Interviewer: Which surface does this nanobody cover on its target, a DRBM domain-containing protein from Amanita muscaria?

The target is MSGPNSPSQELHNYVGRLRLGDLKWEDVDKRIENNRHLWTSIVEINGTTYGKGQGPTKTEARDNAAQQALKALDTL

The starting binder is QVQLQESGGGLVQPGGSLRLSCAASGDISRFDIMGWYRQSPGKQRELVATIGNDGNTLHVYSVKGRFTISRENAKNAWYLQMNSLKPEDTGVYYCHAFSSSTGNSWGQGTQVTVSS

Predicted complex (target, then binder):
Amino acid sequence: MSGPNSPSQELHNYVGRLRLGDLKWEDVDKRIENNRHLWTSIVEINGTTYGKGQGPTKTEARDNAAQQALKALDTL
Amino acid sequence: QVQLQESGGGLVQPGGSLRLSCAASGDISRFDIMGWYRQSPGKQRELVATIGNDGNTLHVYSVKGRFTISRENAKNAWYLQMNSLKPEDTGVYYCHAFSSSTGNSWGQGTQVTVSS
Repeated sequence: MSGPNSPSQELHNYVGRLRLGDLKWEDVDKRIENNRHLWTSIVEINGTTYGKGQGPTKTEARDNAAQQALKALDTL
Repeated sequence: QVQLQESGGGLVQPGGSLRLSCAASGDISRFDIMGWYRQSPGKQRELVATIGNDGNTLHVYSVKGRFTISRENAKNAWYLQMNSLKPEDTGVYYCHAFSSSTGNSWGQGTQVTVSS
């Protein structure tokens, strides 16, 4: 039995269900102090930014960006 | 705190048109996303359309080609032009705005009824 969807999966499903358009990601990895990484991810729907997020991994950055997008679309 | 007020709802026959307006009490250039939602009795409020600060729009598939969202920053307002209305478009229409710094803002709602 699968667990609850991640914010990224929820956003993907929402965009697809409503046929909102093209969902695109931009991810940037920056090396910061002590060999750690800071990922920044931006999610766009039809070329408009709906969310931006950061995290120590790409997955976490994308999930944070998706959570912001879900708030902007009033699904959270 | 910005307040939102809808106008332009009413009763219309199938195939007719309405134009909804959302007036904001403050500068709408501060919003990242502005939109319209609707709620039919017994159903969840659902997205209809959004417009970003960049001017790009989204419309849900059920209204594409019939509804058009637009905005006028100089008037602190955005609009929903609704053409080719169908009975299933009946509901309370809410304007909505989102800012990453202040969150969601909602209007009070305006009734749209499409009935023969």

Designer: It covers parts of two helices and the strands beside them. Binder L58 rests among target L20, I45, N46 and Y50, CDR2 hydrogen-bonds to target T48, and CDR3 lies against target K71 and A72. Binder R45, in the framework, forms a salt bridge with target D74. Numbering runs sequentially along each chain, with no antibody scheme. All structures and outcomes here are predicted, not measured.

Interviewer: Call the best design so far the template, and mutate only the binder. Before I order L58N with F98Y, do they hurt binding?

Designer: Yes, predicted binding suffers badly, and no reliable pose emerges. Asparagine puts a polar group where leucine met a largely hydrophobic patch, while tyrosine adds a hydroxyl to the CDR3 ring against target K71 and A72. This variant cannot separate the two.

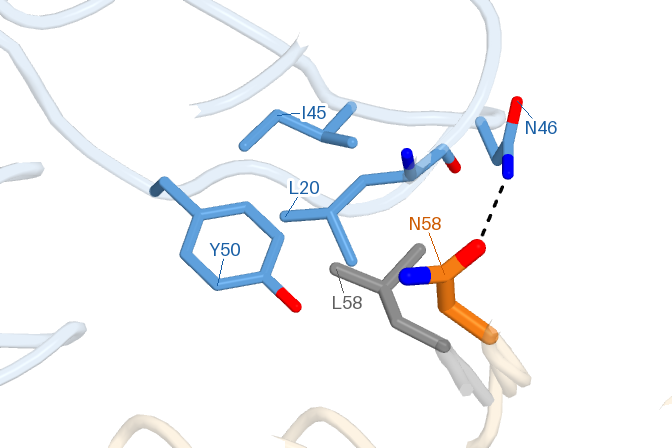
L58N beside target L20, I45, N46 and Y50, with the old side chain gray, the new one orange and target residues blue. Only one of the repeated predictions is pictured each time, with dashes for its possible hydrogen bonds; some don't hold up in repeat predictions, and the text doesn't count them.

Interviewer: What consequence do I33S and L58I have?

Designer: Predicted binding becomes much weaker, with no dependable pose. Serine removes most of the CDR1 side chain that leaned on target Y50, and isoleucine branches closer to the backbone than leucine. Either could loosen the packing around that tyrosine.

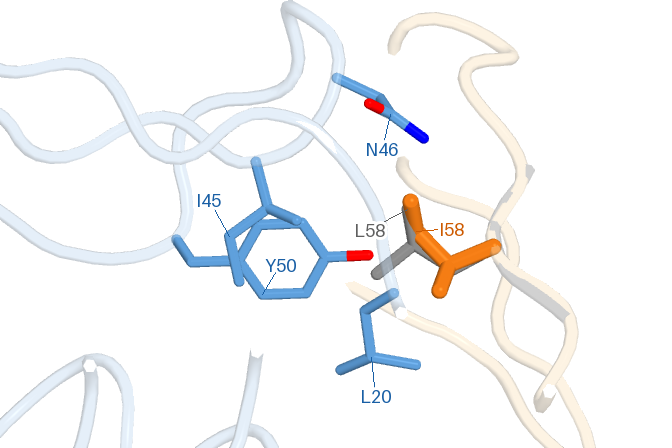
L58I overlaid on the template's pose, with target L20, I45, N46 and Y50.

Interviewer: Does D54R compromise recognition?

Designer: Yes, in the prediction. The CDR2 aspartate hydrogen-bonded to target T48 and packed against it, whereas arginine only grazes target G47. Binder Y61 also loses its backbone hydrogen bond to target L18. A long side chain may fit poorly here.

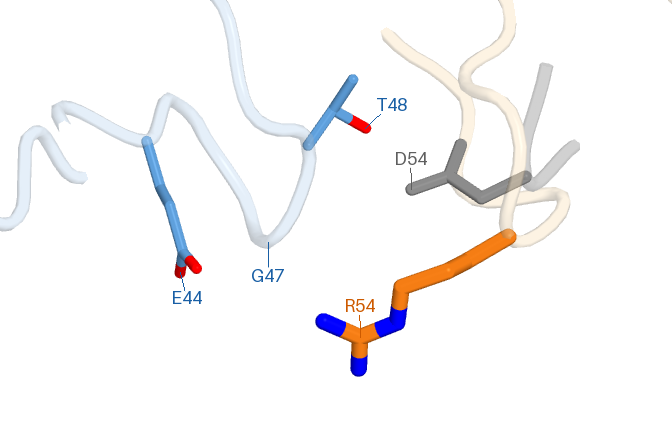
D54R near target E44, G47 and T48.

Interviewer: Is the variant with I33V and S100Y a stronger binder than the template?

Designer: No, it is predicted to be about equivalent. Valine still meets target Y50. In CDR3, serine only brushed target Q68, while tyrosine packs against target Y50 and Q68 and hydrogen-bonds to the backbone of target T49 and Y50. Binder F98 loses target K71, however, so gains and losses may cancel.

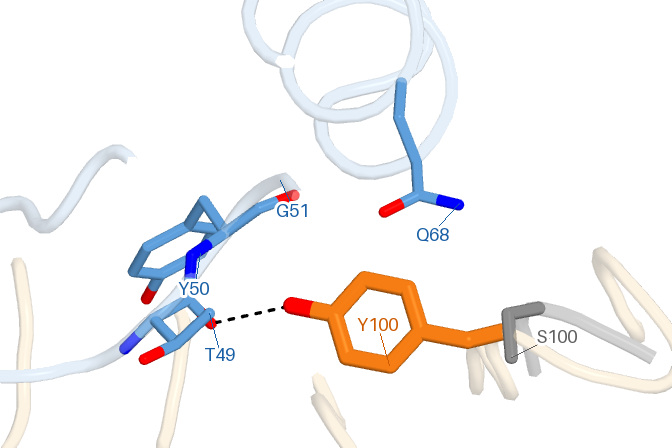
S100Y with target T49, Y50, G51 and Q68.

Interviewer: Do H59I and F98Y improve binding?

Designer: Yes, as modelled, and this becomes the template. In CDR2, histidine skimmed target L20, and isoleucine skims both that and target R19. The tyrosine keeps target A72 but lets go of K71. These small shifts don't explain the gain, and neither mutation can take sole credit.

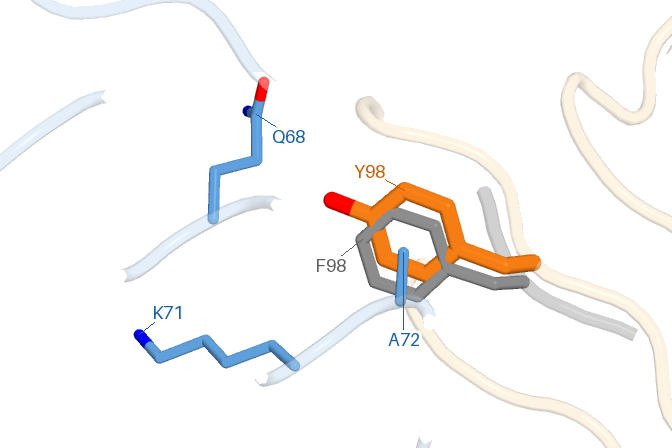
F98Y with target Q68, K71 and A72.

Interviewer: Would L58N alone hurt binding?

Designer: Yes, predicted binding suffers severely, and the pose becomes uncertain. This time the mutation is isolated. Leucine bridged target L20, I45, N46 and Y50, and I infer that this template depends on that nonpolar packing.

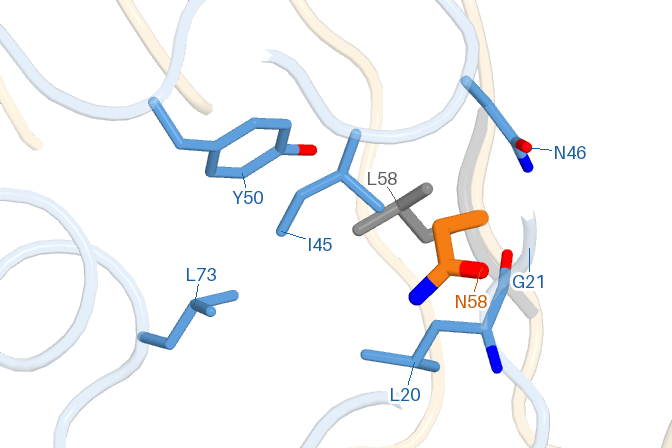
L58N overlaid on the template's pose, with target L20, G21, I45, N46, Y50 and L73.

Interviewer: What happens with T50W and L58V?

Designer: Computed binding becomes far weaker, without a trustworthy pose. The CDR2 threonine hydrogen-bonded to target Y50. Tryptophan may crowd that spot, while valine may fall short of the patch leucine covered.

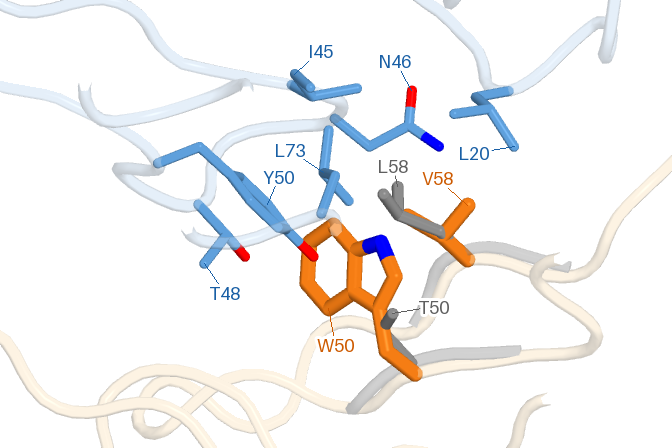
L58V and T50W overlaid on the template's pose, with target L20, I45, N46, T48, Y50 and L73.

Interviewer: Do I33L and G52D compromise recognition?

Designer: Yes, heavily: the prediction finds no convincing pose. Leucine reshapes the contact with target Y50, and aspartate adds bulk and charge where a CDR2 glycine lay just within reach of target T48. There may be little room there, but neither mutation is isolated.

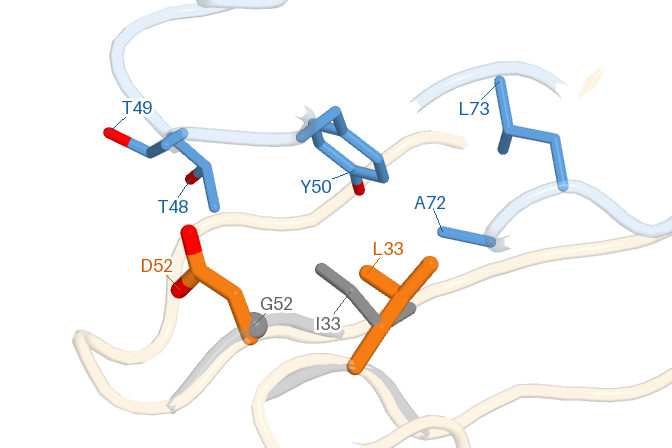
I33L and G52D overlaid on the template's pose, with target T48, T49, Y50, A72 and L73.

Interviewer: Is the D54Q variant stronger than the template?

Designer: No, it is predicted to be weaker. Glutamine makes no lasting contact where aspartate held target T48, and binder N56 loses its own hydrogen bond to that threonine. As with arginine, the extra length may unsettle the loop.

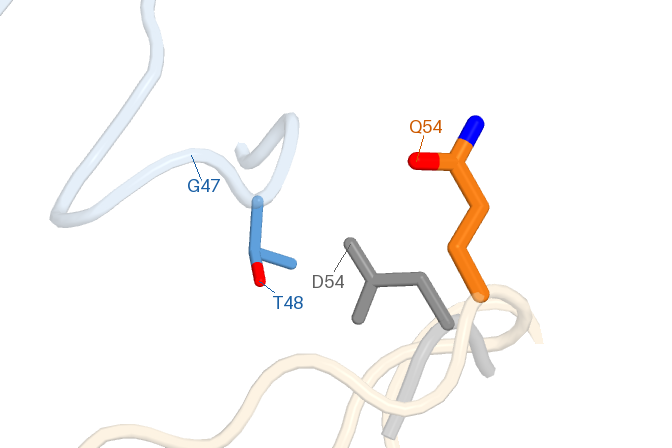
D54Q near target G47 and T48.

Interviewer: Do T50I and N104H improve binding?

Designer: Yes, by prediction, and both enter the template. Isoleucine trades the hydrogen bond to target Y50 for light contact with target Y50 and L73. In CDR3, histidine keeps asparagine's hydrogen bond to the backbone of target K71 and adds packing on target A72 and D74. Binder I33 now reaches target A72 too. Broader packing plausibly helps, though the credit belongs to the pair.

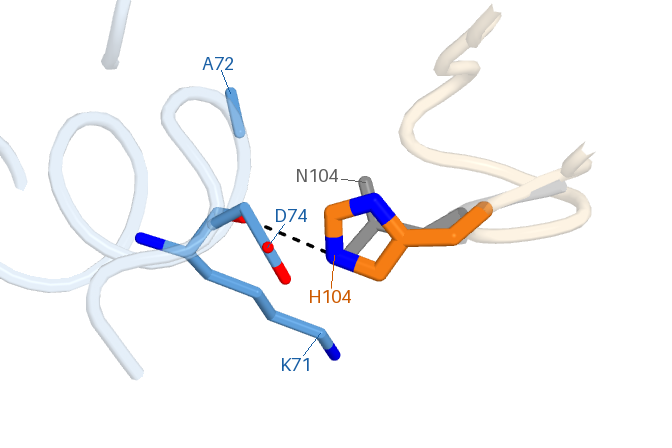
N104H with target K71, A72 and D74.

Interviewer: Before I order I33L with D54E, do they hurt binding?

Designer: Yes, modelled binding suffers. Leucine keeps target Y50 but misses A72, and glutamate fails to hold target T48 as aspartate did. Binder Y98 also loses the contact it had regained with target K71. Keeping each side chain's chemistry while changing its shape appears insufficient for this pair.

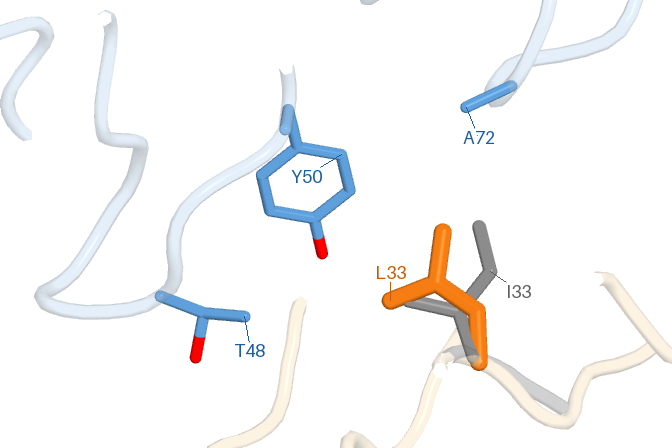
I33L with target T48, Y50 and A72.

Interviewer: What consequence does N56D have?

Designer: Predicted binding becomes much weaker, with no settled pose. This CDR2 asparagine hydrogen-bonded to target T48 and the backbone of target N46. Aspartate is similar in size, but its side chain cannot donate a hydrogen bond, and its charge may be unwelcome near backbone oxygens and binder D54.

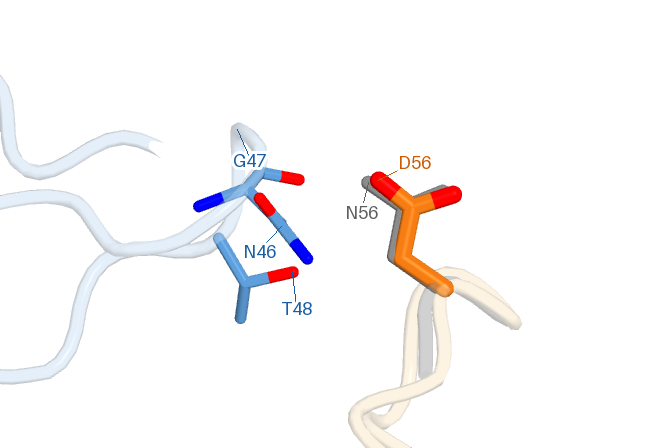
N56D overlaid on the template's pose, with target N46, G47 and T48.

Interviewer: Does S100F compromise recognition?

Designer: No, predicted recognition improves, and this becomes the template. Serine had no steady partner, whereas phenylalanine packs against target Y50 and Q68. Binder N56 loses its hydrogen bond to target T48, but covering that extra surface with a ring seems to outweigh the loss.

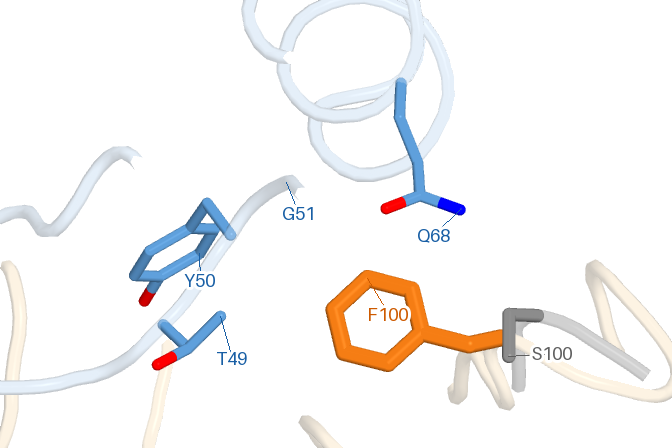
S100F with target T49, Y50, G51 and Q68.

Interviewer: Is the variant with D54G and I59V stronger?

Designer: No, it is computed to be about equivalent, so the template stays. Glycine gives up target T48, valine skims target R19 and L20 as isoleucine did, and binder F100 spreads onto target T49 and G51. The aspartate's hydrogen bond is apparently dispensable here, which suggests that the longer replacements were troubled by their size.

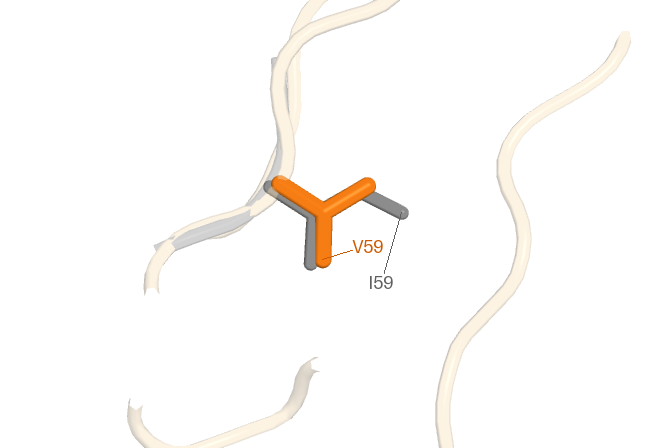
I59V, with no target residue close enough to be drawn.

Interviewer: Do I33W and L58F improve binding?

Designer: No, they make predicted binding far worse and leave the pose unresolved. Isoleucine sat against target Y50 and A72, and leucine against target L20, I45, N46 and Y50. Two large rings may overfill the space around that shared tyrosine.

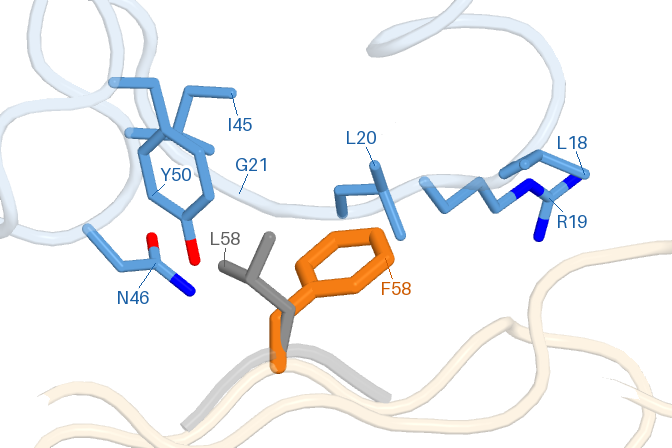
L58F overlaid on the template's pose, with target L18, R19, L20, G21, I45, N46 and Y50.

Interviewer: Would Y98P hurt binding?

Designer: Yes, predicted binding suffers greatly, and no reliable pose remains. Proline removes the aromatic ring lying on target K71 and A72. It also restricts the backbone and lacks an amide hydrogen, so it may distort CDR3.

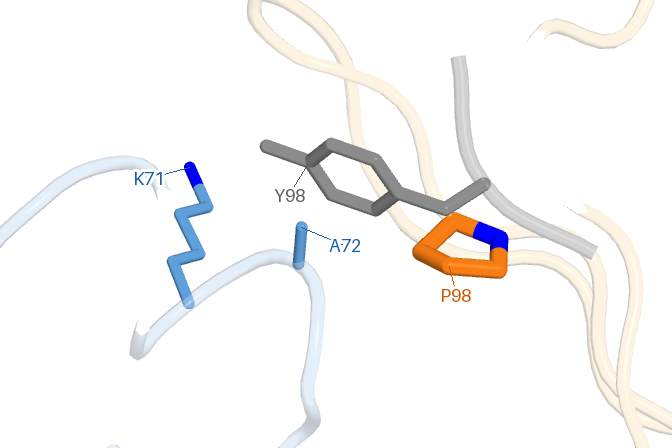
Y98P overlaid on the template's pose, with target K71 and A72.

Interviewer: What consequence do L58N and T102S have?

Designer: Essentially none; predicted binding is about unchanged, and the template stays. Asparagine keeps target L20 and hydrogen-bonds to target Y50, giving up I45 and N46. CDR3 position 102 has no steady contact before or after, and binder F100 gains target T49 and G51. Perhaps the packing added since L58N was last tried now steadies the pose, though a role for T102S can't be excluded.

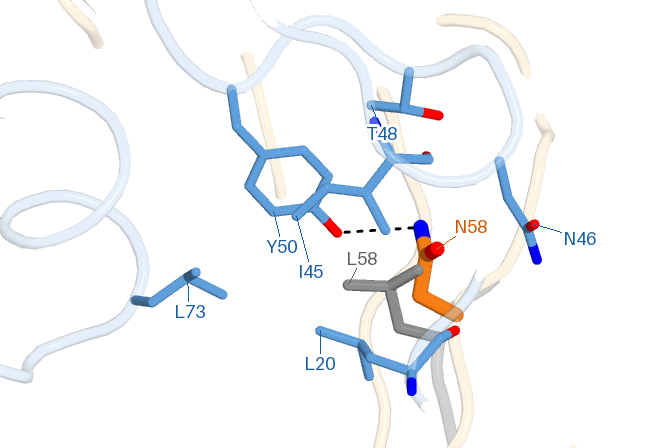
L58N with target L20, I45, N46, T48, Y50 and L73.

Interviewer: Do I50S and F100Y compromise recognition?

Designer: Yes, in the model. Serine swaps packing on target Y50 for a hydrogen bond. Tyrosine keeps phenylalanine's contacts and adds hydrogen bonds to the backbone of target T49 and Y50, but binder I33 loses target A72. The new bonds may not repay the lost nonpolar contact, since polar groups must shed water to form them.

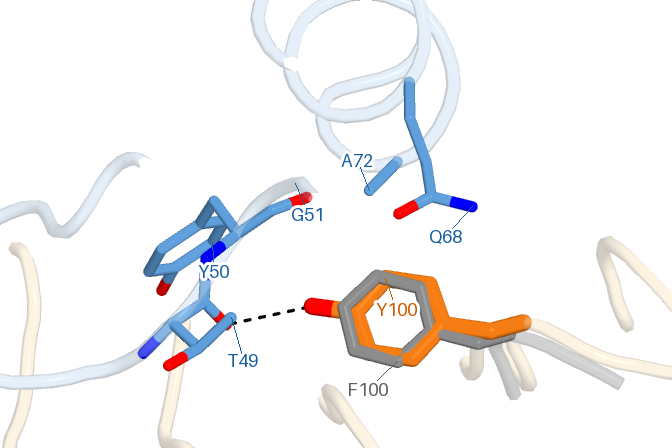
F100Y with target T49, Y50, G51, Q68 and A72.

Interviewer: Which design is best overall?

Designer: The one carrying T50I, H59I, F98Y, S100F and N104H. It is predicted to bind far better than the start, with a confidently modelled interface.

Its sequence is QVQLQESGGGLVQPGGSLRLSCAASGDISRFDIMGWYRQSPGKQRELVAIIGNDGNTLIVYSVKGRFTISRENAKNAWYLQMNSLKPEDTGVYYCHAYSFSTGHSWGQGTQVTVSS

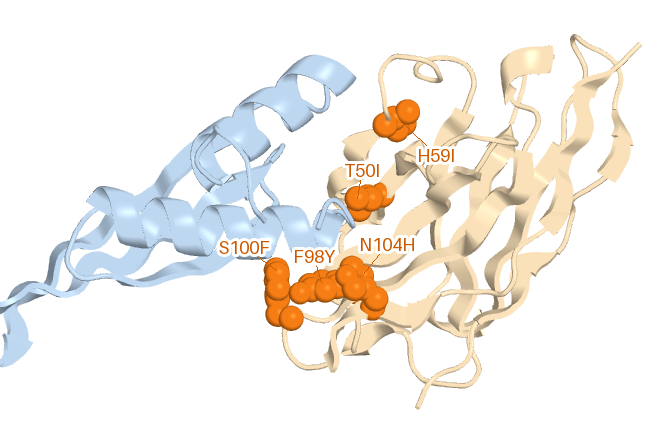
The final complex, with the target pale blue, the binder pale orange and side chains that differ from the start as orange spheres.

Interviewer: What does this target want from a binder?

Designer: The predictions favor nonpolar packing around target Y50, from binder I33, I50, L58 and F100. Along the helix bearing target K71 and A72, they favor an aromatic ring at binder position 98 and histidine at 104, which also hydrogen-bonds to the backbone. In CDR2 they favor a short side chain at 54 and asparagine at 56.

The binder's framework contributes too, though those contacts were never varied. Its Y37, R45 and W106 gather around target D74, while its L47, V60 and Y61 cover target L18, R19 and L20.

The predictions argue against long side chains at binder position 54, aspartate at 56 and proline at 98. Variants that put new bulky rings at 33, 50 or 58, or aspartate at 52, also fare badly, though each carries two mutations. Leucine remains the safest choice at 58, and extra hydrogen bonds alone are no promise of stronger predicted binding.